The target was a 5-hydroxyisourate hydrolase from Pezizomycotina fungi, an enzyme of uric acid breakdown. The site in question spanned a short helix, several strands and neighbouring loops, with both acidic and nonpolar side chains.

Target sequence: MSSNPPAKPPITCHVLDTTIGRPAANIPVTLTLYPSSSSSSTTSSSNLSFTATTNTDGRVTSWTPSTPFSSTTLAEAFAQAGDQRYALTFDTEAYFGERGIATFFPEVEVKFVVREGGKGEHYHVPVLLGPFGYTTYRGS

The binder was a nanobody, numbered here sequentially along its chain, and it began as: EVQLVESGGGLVQAGESLRLSCAASGSKYRIYSMGWYRQPPGKQREGVAAITYRGILYYAESVKGRFAISKANAKNTVYLQMNSLRPEDTAVYYCKVLYLGQEYWGQGTQVTVSS

Co-folded model of the target and the binder:
Amino acid sequence: MSSNPPAKPPITCHVLDTTIGRPAANIPVTLTLYPSSSSSSTTSSSNLSFTATTNTDGRVTSWTPSTPFSSTTLAEAFAQAGDQRYALTFDTEAYFGERGIATFFPEVEVKFVVREGGKGEHYHVPVLLGPFGYTTYRGS
Amino acid sequence: EVQLVESGGGLVQAGESLRLSCAASGSKYRIYSMGWYRQPPGKQREGVAAITYRGILYYAESVKGRFAISKANAKNTVYLQMNSLRPEDTAVYYCKVLYLGQEYWGQGTQVTVSS
Repeated sequence: MSSNPPAKPPITCHVLDTTIGRPAANIPVTLTLYPSSSSSSTTSSSNLSFTATTNTDGRVTSWTPSTPFSSTTLAEAFAQAGDQRYALTFDTEAYFGERGIATFFPEVEVKFVVREGGKGEHYHVPVLLGPFGYTTYRGS
Repeated sequence: EVQLVESGGGLVQAGESLRLSCAASGSKYRIYSMGWYRQPPGKQREGVAAITYRGILYYAESVKGRFAISKANAKNTVYLQMNSLRPEDTAVYYCKVLYLGQEYWGQGTQVTVSS
């Protein structure tokens, strides 16, 4: 009986740089989980956050907790009950700036919802990124 | 490559105030967050206060209502106003910066609160 491989995170992304048709490596990315708006009258108002950079394949496949004063992992946060509102924020200014390219976008932010009934699914967010335009969708 | 310089620590009596500052230099792009951690004698380092580039504030429960964090964006400088200081606030205070996905830490400044 084999041991389980390291679990992939429930939320992943990847970035293609459309100016060169290749993966966009080393983009700083933040994943934010916003507080629940509703189900408890005393619910915390603090965001949870997680950071990574895209790898040589332009992908984020693991996250580091970055919420001040908390070590809550994405797996723990994702397991919380209720619908969850997330945002992925790509530091596109830093990416293009390191390459000497001016961009219209100081950052690119993709907001999405993980519904309670969808907690068994994986959420992948591809971004086709140029300095003056981008496309995103829910991938697989 | 980001350098952090903390200042403003010292010895004070309980009930008095101090203001800490931390200046970040060497950043070319947006600093995601800046904040303060402290290490009391013989204890693990713990968070105190933080502020993100969007102005979201975080405070440890033990300092809420007594400490206030603020940021001067043009200087990449964060301040911690510490009021109504208590002996249990005695610690080395460290500035922390999150920049391009990496953590940077200052050298620390001693705050001692005598009774």

All structures and outcomes below were computed, and none was tested by experiment.

At the outset, the binder's CDR1 set Tyr29 against the target's helix and Arg30 against its Asp91 and Glu107. In CDR2, Tyr53 and Arg54 also reached that Glu107. The binder's Tyr37, Ala50 and Tyr58 met the target loop carrying Pro68 and Phe69, while Leu100 of CDR3 rested on the target's Pro28. Each design was built on the best sequence so far, called the parent sequence.

The first design put lysine in place of Tyr53 and tyrosine in place of Arg54. Its predicted binding was weaker than that of the parent sequence. Lys53 only grazed the target's Glu107, to which Tyr53 had hydrogen-bonded. Tyr54 made such a bond instead, but Arg54's salt bridges to the target's Glu107 and Glu109 were gone. Either swap could have been responsible.

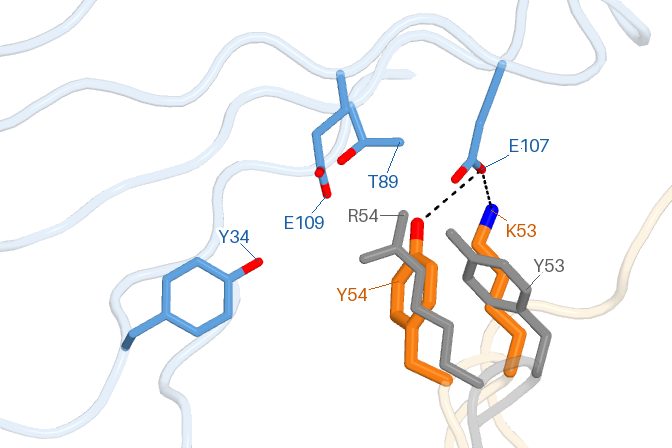
Lysine in place of Tyr53 and tyrosine in place of Arg54 near the target's Glu107 and Glu109, with old side chains gray, new ones orange and target residues blue. Dashes in these pictures mark polar contacts in a single prediction; the text goes by what most predictions agree on, which may be fewer bonds.

With lysine in place of Arg54, the variant was predicted to be about as good a binder as the parent sequence. Lysine kept the salt bridge to the target's Glu109 but not to Glu107, so that link appeared dispensable. The parent sequence stayed.

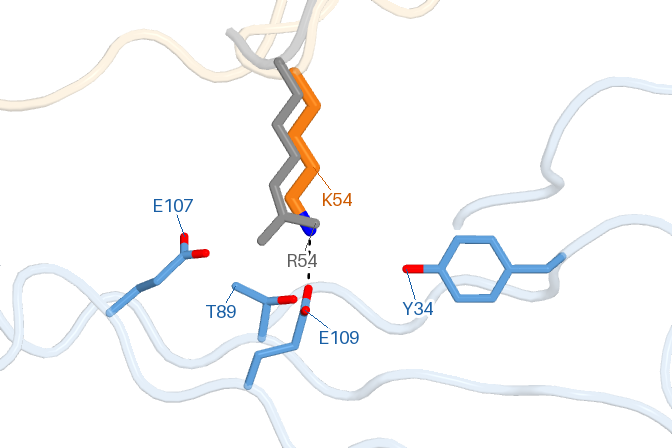
Lysine in place of Arg54, with the target's Tyr34, Thr89, Glu107 and Glu109.

The form with tryptophan in place of Ala50 was modelled as gripping the target far less tightly. Alanine's methyl group had sat against the target's Pro68, and with tryptophan no reliable complex emerged. The large ring probably had no room there.

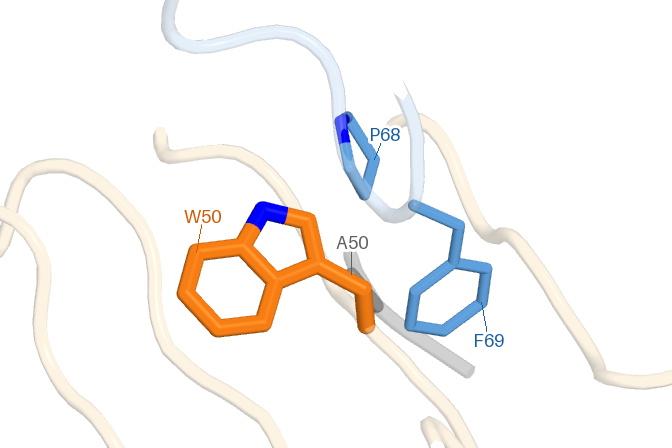
Tryptophan in place of Ala50, beside the target's Pro68 and Phe69.

A design with lysine in place of Arg54 and phenylalanine in place of Leu100 was expected to bind about as strongly as the parent sequence. Lys54 again paired with the target's Glu109, and Phe100 lay on the target's Pro28 as leucine had. Neither swap was kept.

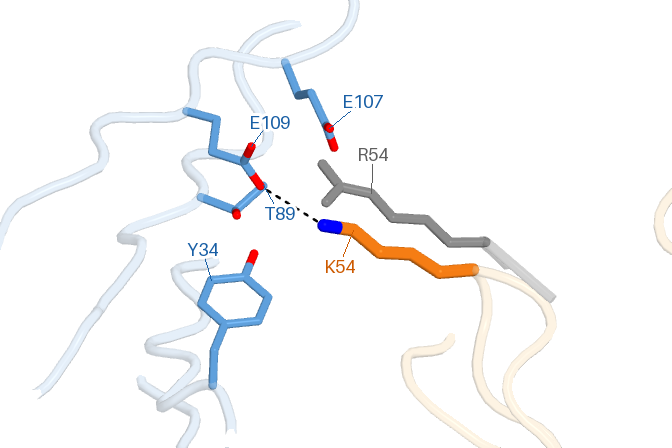
Lysine in place of Arg54, facing the target's Glu107 and Glu109.

Against the parent sequence, tryptophan in place of Tyr29 ranked about equally for predicted binding. Tryptophan still lay along the target's helix, now at Glu93, Ala94 and Gly97, and hydrogen-bonded to Glu98, though tyrosine's bonds to the backbone were lost. Either ring seemed to suit this surface, and tyrosine remained.

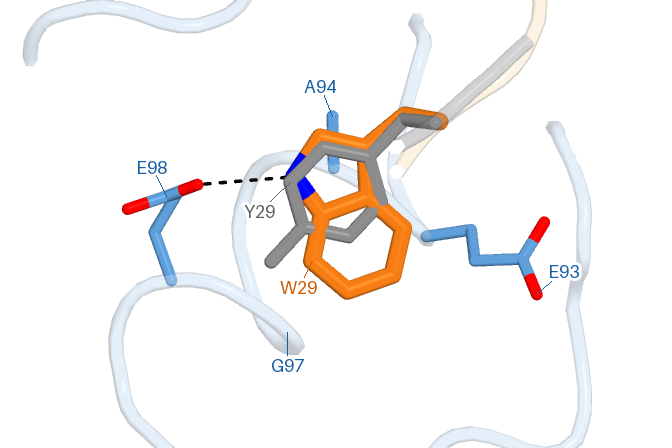
Tryptophan in place of Tyr29, with the target's Glu93, Ala94, Gly97 and Glu98.

The variant with glutamine in place of Arg54 was computed to be roughly as good a binder as the parent sequence. Glutamine formed no salt bridge and only brushed the target's Thr32 and Thr89, and the binder's Tyr53 lost its hydrogen bond. New contacts from the binder's Tyr32 and Ala50 may have compensated. A charge at position 54 was apparently optional, but the swap was not adopted.

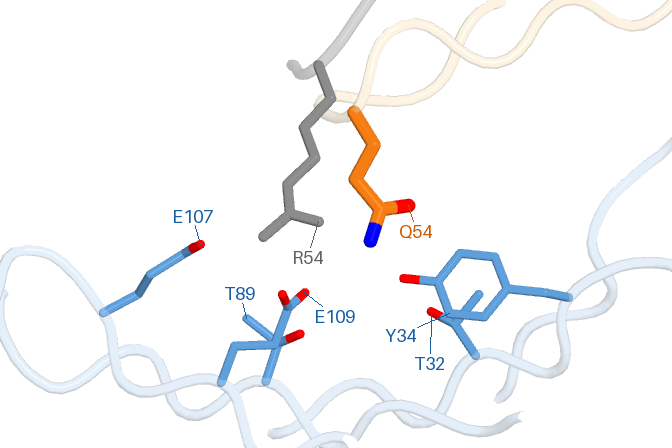
Glutamine in place of Arg54, near the target's Thr32, Thr89, Glu107 and Glu109.

With tyrosine in place of Ala50 and tryptophan in place of Leu100, predicted binding was much weaker. The old residues had touched the target's Pro68 and Pro28 respectively, whereas the variant had no dependable placement. Crowding at position 50 would fit the earlier result there, although Trp100 may have contributed.

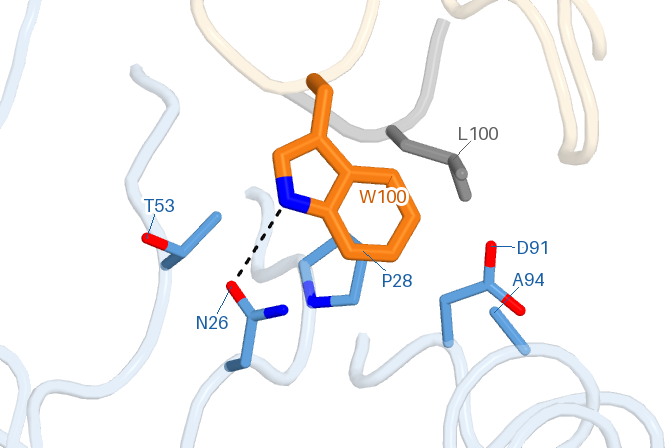
Tryptophan in place of Leu100, near the target's Pro28, Thr53 and Ala94.

Leucine in place of Arg30 gave what was predicted to be a much weaker binder than the parent sequence. Leucine leaned on the target's Asp91 and made a backbone hydrogen bond to it, but could not replace arginine's salt bridges to that residue and Glu107. These acids seemed to need a positive partner, and new hydrogen bonds from the binder's Arg54 and Tyr58 did not offset the loss.

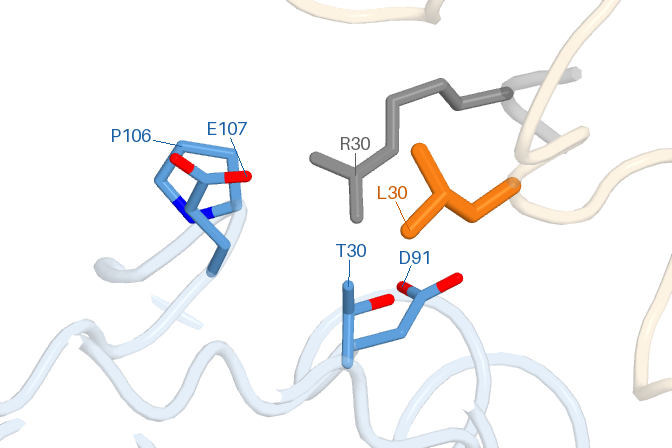
Leucine in place of Arg30, with the target's Asp91, Pro106 and Glu107.

The form with leucine in place of Arg54 and methionine in place of Tyr58 was expected to hold the target far less tightly. No trustworthy complex was found. The swaps removed both the charge facing the target's glutamates and the ring covering its Pro68 and Phe69. Since position 54 had tolerated a neutral residue, the lost ring was a reasonable suspect, though leucine's lack of polarity could also have mattered.

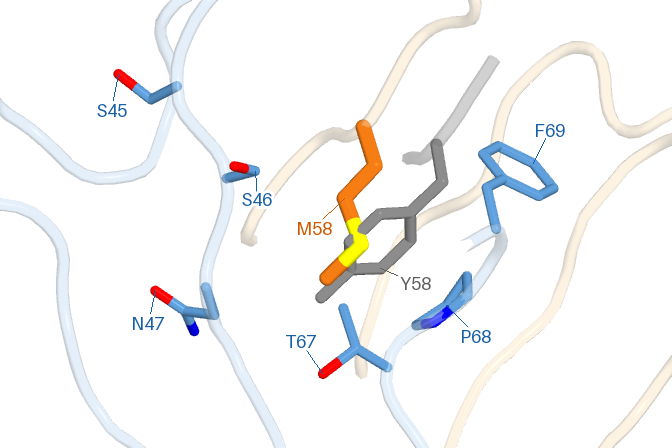
Methionine in place of Tyr58, near the target's Asn47, Pro68 and Phe69.

A design with phenylalanine in place of Tyr53 and arginine in place of Tyr58 was predicted to bind much less strongly. Lacking the hydroxyl that had bonded to the target's Glu107, Phe53 made no lasting contact. Arg58 still lay on the target's Pro68 and Phe69 and added hydrogen bonds to its Ser46 and the Pro68 backbone. Extra bonds were thus no guarantee of improvement, and the cost could not be assigned to one swap.

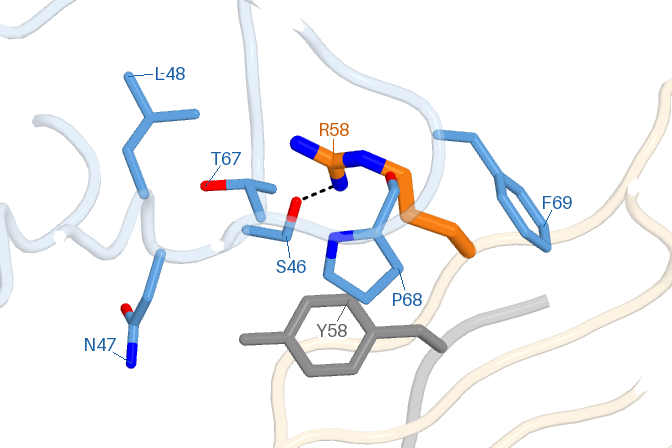
Arginine in place of Tyr58, with the target's Ser46, Pro68 and Phe69.

Compared with the parent sequence, arginine in place of Lys28 together with valine in place of Ala50 ranked higher for predicted binding. Lys28 had scarcely reached the target's Glu98, whereas Arg28 formed a salt bridge with it. Val50 touched the target's Phe69 as well as Pro68, plausibly filling a space too small for an aromatic ring. Either or both may have helped, and this design became the parent sequence.

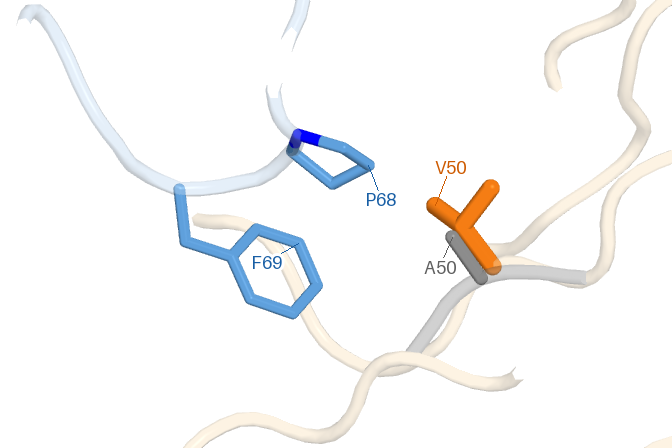
Valine in place of Ala50, beside the target's Pro68 and Phe69.

The variant with leucine in place of Gly101 was computed to be a better binder than this parent sequence. Glycine, having no side chain, had made no sustained contact, while leucine settled on the target's Pro28, Thr51 and Ala52. Covering these largely nonpolar surfaces was the likely benefit, and the swap was carried forward.

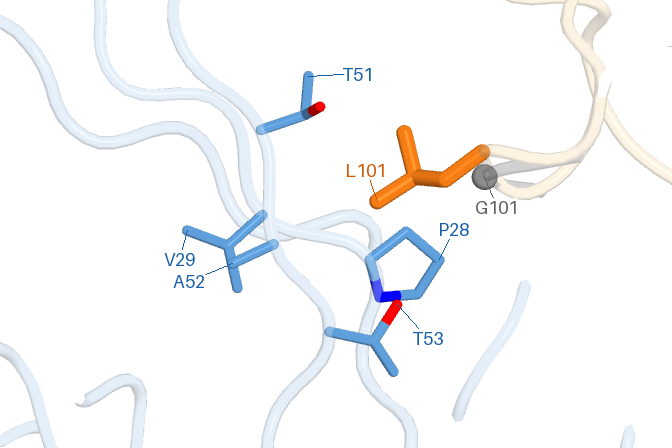
Leucine in place of Gly101, with the target's Pro28, Thr51 and Ala52.

With proline in place of Tyr29 and asparagine in place of Leu101, modelled binding was far weaker, and the binder found no convincing position. Proline removed the ring and hydrogen bonds that had engaged the target's helix, while asparagine put a polar group where leucine had covered the target's strands. The two effects could not be separated.

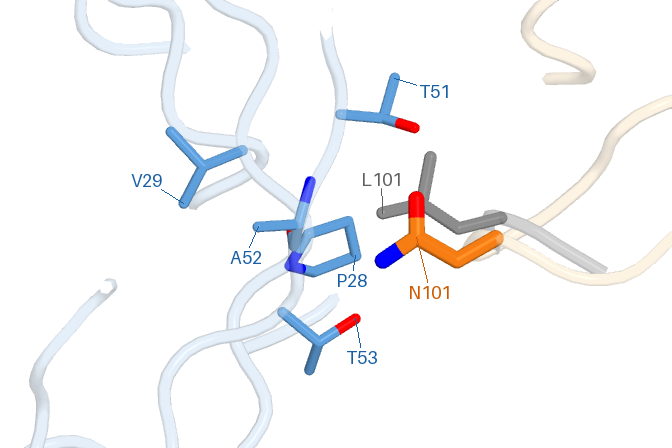
Asparagine in place of Leu101 near the target's Pro28, Thr51 and Ala52, with the variant laid onto the earlier design's pose.

Relative to the parent sequence, leucine in place of Tyr53 gave a weaker predicted binder. Tyrosine had both rested against the target's Glu107 and hydrogen-bonded to it, and leucine made no stable contact. Although the binder's Arg30 and Tyr32 found new contacts, this single swap suggested that the hydroxyl-bearing ring was worth keeping.

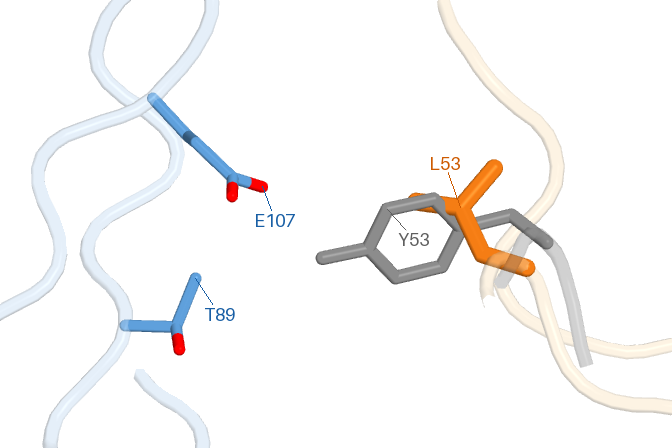
Leucine in place of Tyr53, near the target's Thr89 and Glu107.

The form with arginine in place of Leu101 was predicted to grip the target much less tightly. Arginine touched the target's Pro28 and Thr53 but left Thr51 and Ala52. The binder's Tyr29 also lost part of its hold on the helix, although its Arg30 regained a salt bridge to the target's Asp91. A long, charged side chain probably fitted the leucine's patch poorly and shifted the binder.

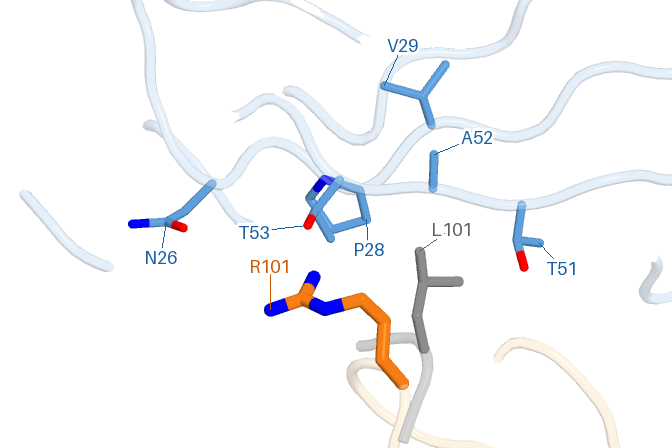
Arginine in place of Leu101, with the target's Pro28, Thr51, Ala52 and Thr53.

A design with aspartate in place of Leu98 was expected to bind more strongly than the parent sequence. Neither residue made persistent contact with the target, so direct contacts did not explain the result. Elsewhere, the binder's Arg30 gained a salt bridge to the target's Asp91 and a hydrogen bond to the backbone of its Pro106, and the binder's Tyr32 met the target's Pro28. The effect may have been indirect, and the swap was kept.

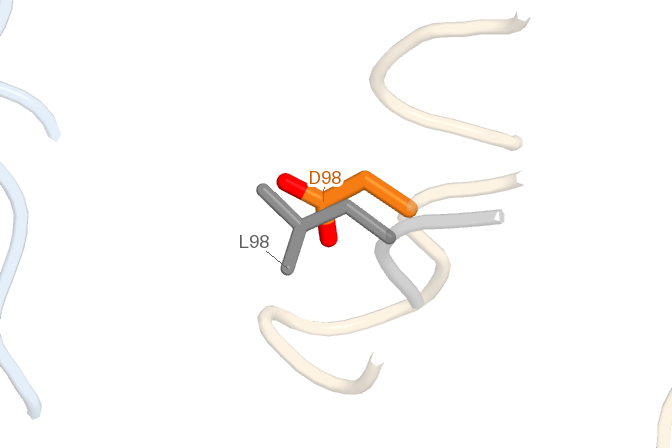
Aspartate in place of Leu98, with no target residue close enough to be drawn.

Set against that parent sequence, phenylalanine in place of Tyr58 ranked about equally for predicted binding. It lost tyrosine's hydrogen bond to the backbone of the target's Asn47, but still covered Pro68 and Phe69 and also touched Ser46. The ring seemed to matter more than the hydroxyl, and tyrosine stayed.

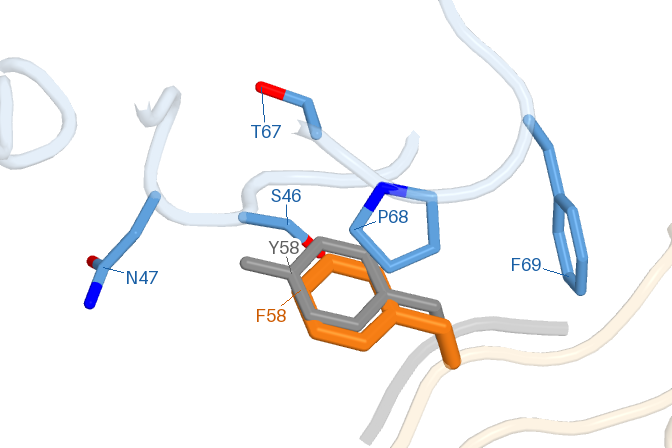
Phenylalanine in place of Tyr58, with the target's Ser46, Asn47, Pro68 and Phe69.

The best design overall carried Arg28, Val50, Asp98 and Leu101. It was predicted to bind far better than the starting nanobody, through a confidently modelled interface.

Final sequence: EVQLVESGGGLVQAGESLRLSCAASGSRYRIYSMGWYRQPPGKQREGVAVITYRGILYYAESVKGRFAISKANAKNTVYLQMNSLRPEDTAVYYCKVDYLLQEYWGQGTQVTVSS

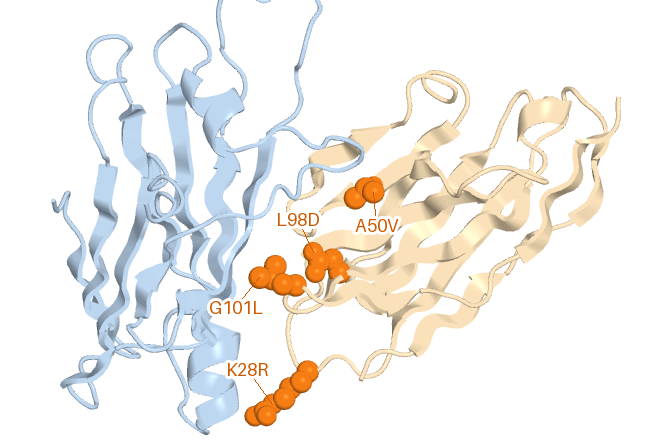
The whole final complex, with the target pale blue, the binder pale orange and side chains that differ from the start as orange spheres.

For this target's acidic patch, the predictions favored arginine at binder position 30, facing Asp91 and Glu107, and tyrosine at 53. Binder position 54 accepted arginine, lysine or glutamine. Along the target's helix they favored tyrosine or tryptophan at binder position 29, with arginine at 28 reaching Glu98. The target's Pro68 and Phe69 were best served by a small nonpolar residue at binder position 50 and an aromatic ring at 58, although valine at 50 was only tested together with Arg28. The patch around the target's Pro28 and Thr51 favored leucine at binder position 101, supported by aspartate at 98, outside the interface. The clearest things to avoid in the binder were a bulky ring at 50, leucine at 30 or 53, and arginine at 101.